# Shaping a minibinder for a molybdopterin synthase sulfur carrier

The target is the sulfur carrier subunit of molybdopterin synthase from Alphaproteobacteria, a small protein that supplies sulfur for making the molybdenum cofactor. The binding site combines a hydrophobic patch of strand side chains, neighbouring loops with charged residues, and a C-terminal tail ending in two glycines.

Target sequence: MKILYFSWLKEKVGKSLEEIEKPNEVHSIKDLIEFLENSSANHQNAFKHLKSIKVAVNKEFADFETLINEKDEIAFFPPVTGG

Starting design, a 94-residue minibinder: HLSKKERLKDIKDLHLHVLKVELNQVHKKYGTSKKLLKDFEKFVEGKAKFILDFAIKNDIEDKELTKIMAKAFIAALKLYEKIAKKNPVKGNNQ

Backbone model:
């Protein structure tokens, strides 16, 4: 699975892109976030404030309950405050 | 320690990605062709690059670039929606 990070999420994680093999225990975005938080202090710090994080799955806006699959593209990004 | 150039690029990358998600929603809503979506994505990529290059050359502040990108991309999204309404590919005007 492919994971993209934008803006301050990219800065905190230390990379814009990572590819991982989806763990069997990960079924939703929420599960993925918990897995990532446990993988490093950088990820834990990046996901500290979930209200400030939006997610898209395969170029579709999603929520943290959205189920995910091995080949999905996941993007984490801050809210875009347009006019 | 990100340079200003890197921060401005990150702003562009964020706004462009979000716009592509939004264009995909319009594509699905109105059933536009994959070619139209792809062509419009190329158009907005060029626009984003132009705005970024302008911002770097003119030393535009981070928050000002955010405003410029937001306004330009709202207009681009409205334009794509207008085009999609006028050019149904699969008879979506039932």
């Amino acid at each position: 699975m492919k994971i993209l990070y934008f803006s301050w999420l990219k800065e905190k994680v230390g990379k814009s892109l990572e590819e991982i093999e989806k763990p069997n225990e990960v079924h939703s975005i929420k599960d993925l976030i918990e897995f990532l938080e446990n993988s490093s202090a950088n990820h834990q710090n990046a996901f500290k404030h979930l209200k400030s994080i939006k997610v898209a799955v395969n170029k579709e806006f999603a929520d943290f309950e959205t189920l995910i699959n091995e080949k999905d593209e996941i993007a984490f990004f801050p809210p875009v405050t347009g006019g | 320690h990100l340079s200003k150039k890197e921060r401005l690029k990150d702003i562009k990358d964020l706004h462009l990605h979000v716009l592509k998600v939004e264009l995909n929603q319009v594509h699905k809503k109105y059933g536009t062709s994959k070619k139209l979506l792809k062509d419009f994505e190329k158009f907005v990529e060029g626009k984003a690059k132009f705005i970024l290059d302008f911002a770097i050359k003119n030393d535009i502040e981070d928050k000002e670039l955010t405003k410029i990108m937001a306004k330009a991309f709202i207009a681009a999204l409205k334009l794509y929606e207008k085009i999609a309404k006028k050019n149904p590919v699969k008879g979506n005007n039932q």

The binder's helix 1 lies across the target's Phe6, Phe77 and Val80 and reaches the loop from Lys59 to Phe61, while helix 3 meets the tail. All structures and binding changes here are computer predictions, with nothing measured in the lab. Each candidate mutates the reference, meaning the best design so far, and is compared with it.

## Helix 1 and the face it covers

What happens when the binder's Leu14 becomes phenylalanine, L14F?

Result: Predicted affinity falls. Leu14 nestles among the target's Phe6, Phe77, Pro78 and Val80, whereas the mutant cannot be placed on the target with confidence. Phenylalanine is also hydrophobic, so its larger, rigid ring is the likely difficulty.

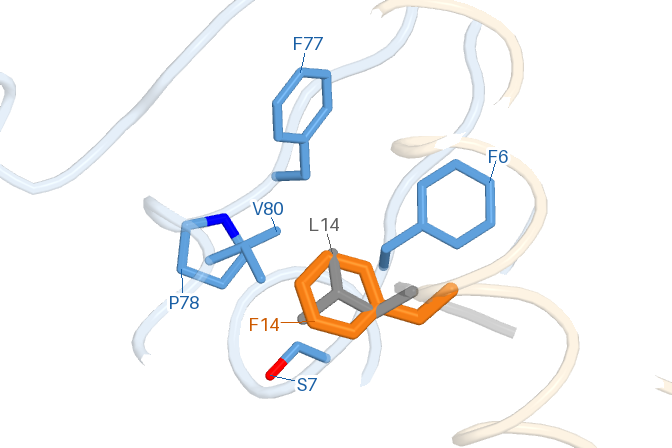
L14F beside the target's Phe6, Phe77, Pro78 and Val80, with the old side chain in gray, the new one in orange and target residues in blue. Only one of the repeated predictions is pictured each time, with dashes for its possible hydrogen bonds; the text goes by what most predictions agree on, which may be fewer bonds.

What does K28A do at the far end of the helix's contact surface?

Result: It is predicted to be severely damaging. The binder's Lys28 lies against the target's Glu60 and forms a salt bridge with it. Alanine has neither the reach nor the charge for that, which may be why no reliable complex emerges.

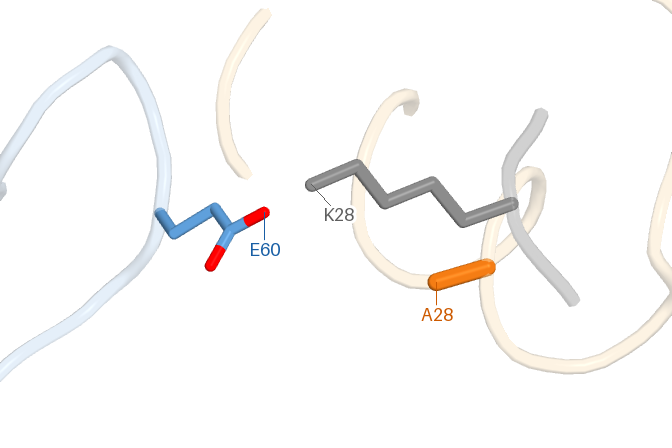
K28A and the target's Glu60.

How does N24V fare, one turn back along the helix?

Result: Predicted affinity falls sharply, and the binding mode becomes uncertain. The binder's Asn24 hydrogen-bonds to the backbone of the target's Lys59. Valine's side chain cannot make that bond, and its branching near the backbone is also a poor match for a helix.

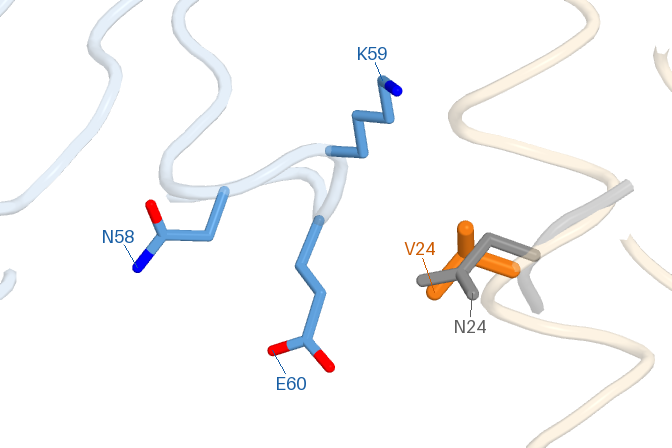
N24V with the target's Asn58, Lys59 and Glu60.

What about E22V, which replaces a charge with a small hydrophobic group?

Result: This mutation is predicted to be very damaging. The binder's Glu22 rests against the target's Phe61, and the valine version has no trustworthy placement. An aromatic neighbour might seem to invite valine, but glutamate's length or polar tip may matter more.

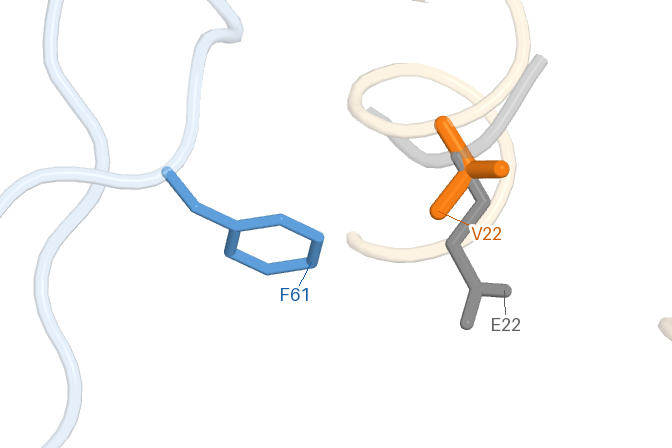
E22V next to the target's Phe61.

How does the binder respond to tyrosine at position 28, K28Y?

Result: Predicted affinity falls, though less than with alanine. The model again settles on no convincing arrangement. Tyrosine offers bulk and a hydroxyl but cannot reproduce the salt bridge to the target's Glu60, so both substitutions suggest that the positive charge matters.

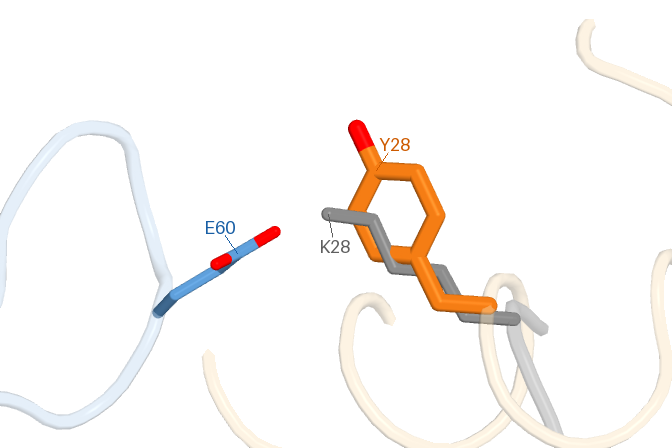
K28Y and the target's Glu60.

What follows from lengthening the binder's Val18 with V18M?

Result: A steep fall in affinity is predicted. Val18 sits against the target's Phe77 and Val80, while the methionine's contacts cannot be established. A compact side chain may fit here where a long, flexible one pushes the helix away.

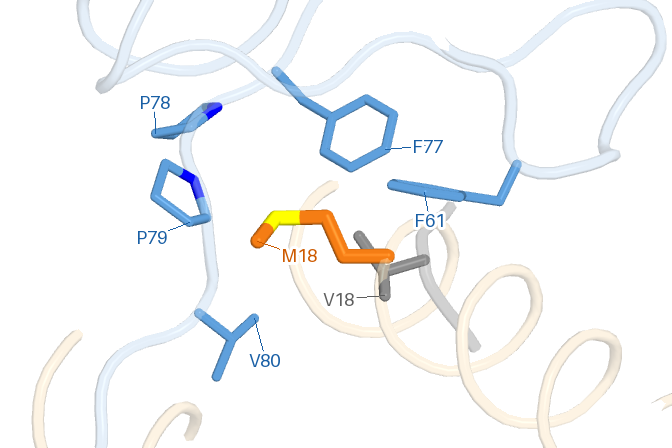
V18M among the target's Phe61, Phe77, Pro78 and Val80.

What does a positive charge do at position 14, in L14R?

Result: It is predicted to be highly damaging, and no dependable complex forms in the model. Arginine brings extra length and charge to the spot where leucine meets the target's Phe6, Phe77, Pro78 and Val80. Burying that charge among nonpolar groups is probably costly.

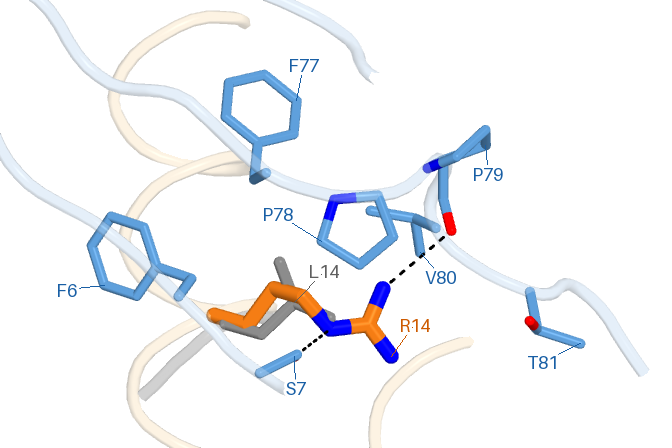
L14R with the target's Phe6, Phe77, Pro78 and Val80.

## Helix 3 at the tip of the tail

What is the effect of I74Q, a polar substitution on helix 3?

Result: The mutation is predicted to be advantageous, and this candidate becomes the reference. The binder's Ile74 leans on the target's terminal Gly83, which Gln74 only grazes. That lighter contact does not explain the gain, although an amide plausibly suits a tail that offers mostly polar backbone.

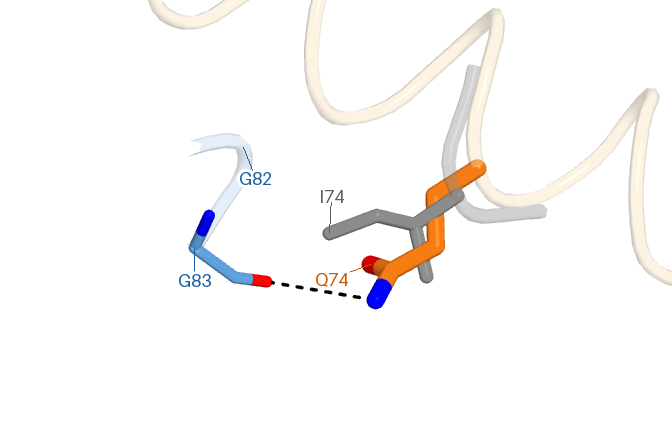
I74Q near the target's Gly82 and Gly83.

## The polar flanks of helix 1

With Gln74 in place, how does E22L perform?

Result: Predicted affinity falls. Leucine keeps glutamate's contact with the target's Phe61, and the binder's His17 additionally reaches the target's Phe77, so the contacts do not account for the loss. With valine also disfavored, touching Phe61 with a hydrophobic group appears insufficient.

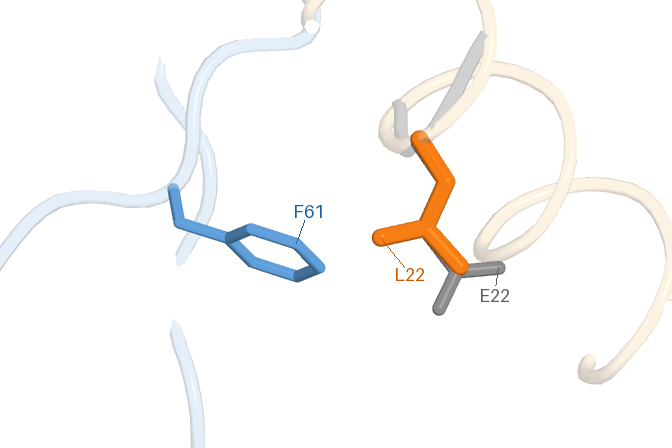
E22L against the target's Phe61.

What happens when D10N and N24L are made together?

Result: The pair is predicted to be strongly damaging. The binder's Asp10 has a salt bridge to the target's Lys10 but also sits near the like-charged Glu11. Asn10 removes that repulsion and keeps only a hydrogen bond to Lys10.

Leu24 still touches the target's Lys59 but loses the bond to its backbone. The binder's Lys20 also leaves Lys59, while His17 gains the target's Phe77. Either mutation could be responsible, though the loss at position 24 echoes N24V.

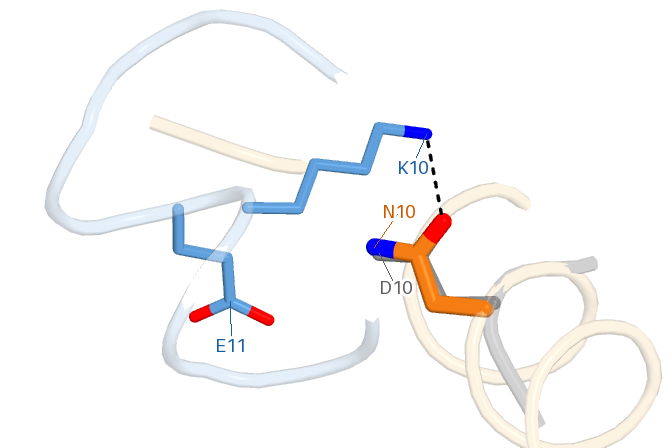
D10N with the target's Lys10 and Glu11.

## The tail and the hydrophobic patch

How do A70S and F73R work as a pair on helix 3?

Result: Predicted affinity rises, and both mutations join Gln74 in the reference. The binder's Ala70 touches the target's Gly82, whereas Ser70 has no consistent partner in this model. Phe73 has none either, and Arg73 just brushes the target's Val80 and Thr81. The binder's His17 also picks up the target's Phe77, but it does so in the two preceding candidates as well. The contacts give no clear explanation, and neither mutation can be credited alone.

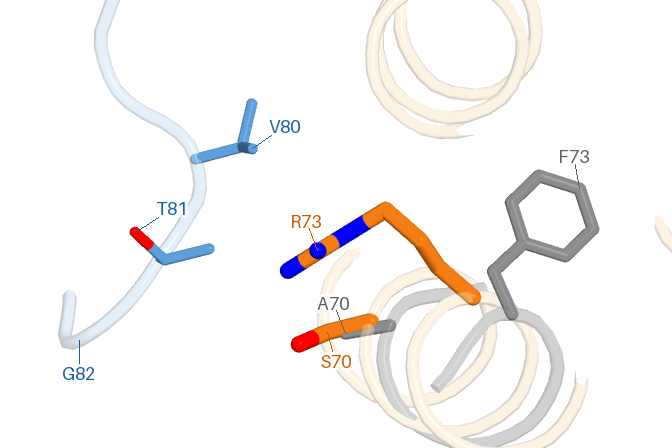
A70S and F73R alongside the target's Val80, Thr81 and Gly82.

Back on helix 1, what does H17F change?

Result: It is predicted to be advantageous and is carried into the reference. The binder's His17 contacts the target's Phe6, Ala75 and Phe77. Phe17 keeps these and extends to the target's Ala56, which the binder's Val21 no longer touches. A larger, nonpolar ring probably covers this hydrophobic patch better than histidine's polar one.

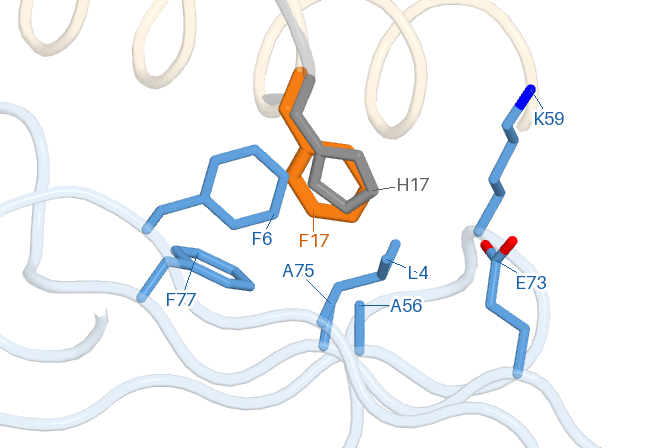
H17F with the target's Phe6, Ala56, Ala75 and Phe77.

What comes of placing an acid beside the tail with S70E?

Result: The mutation is predicted to be tolerated, with no clear gain, so the reference stands. In the current reference, the binder's Ser70 hydrogen-bonds to the backbone of the target's Thr81. Glu70 simply rests against Thr81, suggesting that the bond is replaceable.

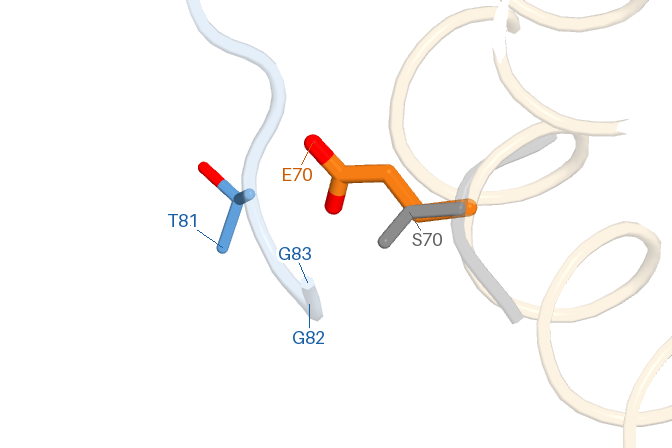
S70E beside the target's Thr81, Gly82 and Gly83.

How does leucine compare with phenylalanine at position 17, in F17L?

Result: Predicted affinity falls a long way. Leu17 still meets the target's Phe6, Ala75 and Phe77 but loses Ala56, while the binder's Asp13 gains contact with Phe6. Hydrophobicity alone seems inadequate here, and the breadth of a flat ring may be what fills the space.

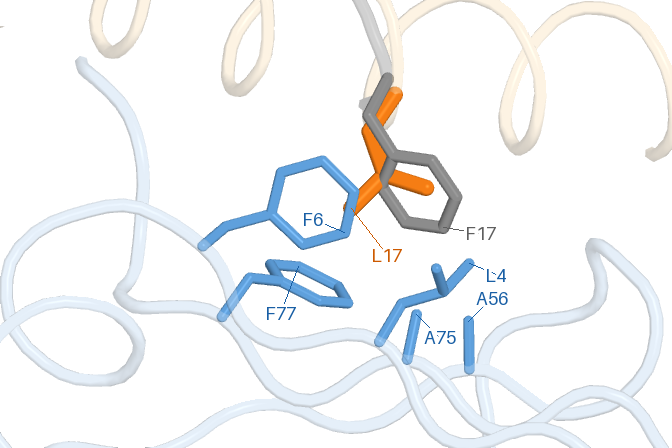
F17L among the target's Phe6, Ala56, Ala75 and Phe77.

What if S70A and Q74I restore the starting residues at both positions?

Result: Predicted affinity is essentially unchanged, and the reference keeps Ser70 and Gln74. Their hydrogen bonds to the backbones of the target's Thr81 and Gly82, respectively, both disappear. Ala70 only skims the tail, Ile74 has no lasting contact, and the binder's Lys20 regains the target's Lys59. Despite the earlier predicted gain from I74Q, these bonds appear dispensable in a design carrying Phe17 and Arg73.

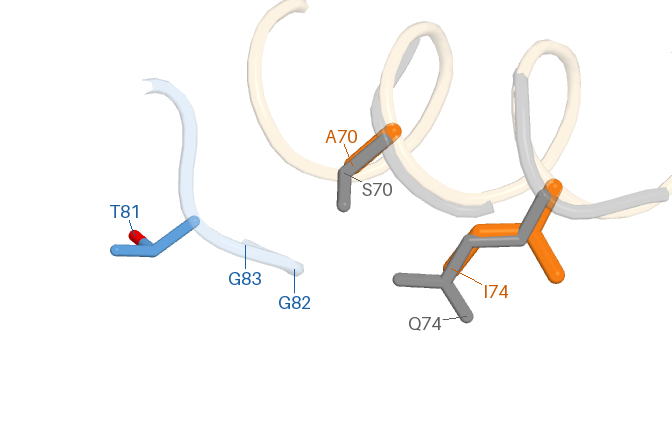
S70A and Q74I with the target's Thr81, Gly82 and Gly83.

What does a smaller side chain do at position 14, in L14V?

Result: It is predicted to be tolerated, but offers no clear improvement and is not kept. Leu14 here touches the target's Phe77, Pro78 and Val80. Valine trades Phe77 for Phe6, and the binder's Asp10 gains the target's Ser7. Set beside the earlier phenylalanine and arginine candidates, this suggests that the position accepts shrinking more readily than growth.

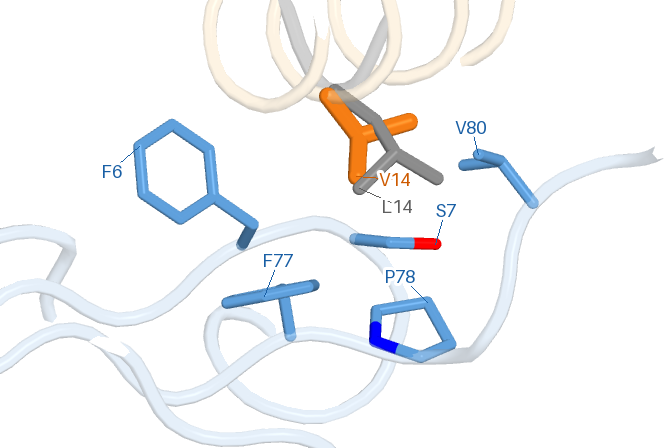
L14V with the target's Phe6, Phe77, Pro78 and Val80.

## The interface as a whole

The best design is the H17F candidate, which also carries A70S, F73R and I74Q. It is predicted to bind far better than the starting design, with a confidently modelled interface.

Final sequence: HLSKKERLKDIKDLHLFVLKVELNQVHKKYGTSKKLLKDFEKFVEGKAKFILDFAIKNDIEDKELTKIMSKARQAALKLYEKIAKKNPVKGNNQ

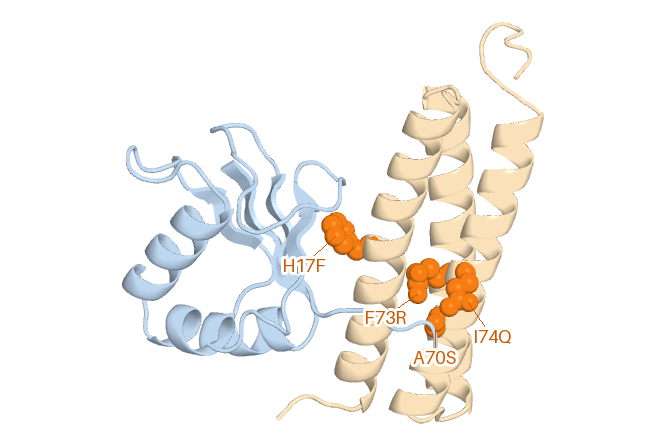
The final complex, with the target in pale blue, the binder in pale orange and the side chains of A70S, F73R, I74Q and H17F as orange spheres.

The predictions favor a binder whose helix 1 fits the hydrophobic patch closely. Position 17 does best with phenylalanine, spanning the target's Phe6, Ala56, Ala75 and Phe77. Positions 14 and 18 suit modest aliphatic side chains near the target's Val80: leucine or valine at 14, and valine at 18.

Around that core, the predictions favor keeping the binder's Lys28 paired with the target's Glu60, Asn24 bonded to the backbone of Lys59, and Glu22 beside Phe61. The salt bridge from the binder's Asp10 to the target's Lys10 is sensible to retain, although it is never tested alone. Helix 3 looks more forgiving, with polar residues near the tail accepted but their hydrogen bonds apparently optional.

The changes to avoid, by these predictions, are added bulk at 14 or 18, a charge at 14, leucine at 17, and nonpolar or uncharged replacements that strip the polar groups from 22 and 24 or the charge from 28.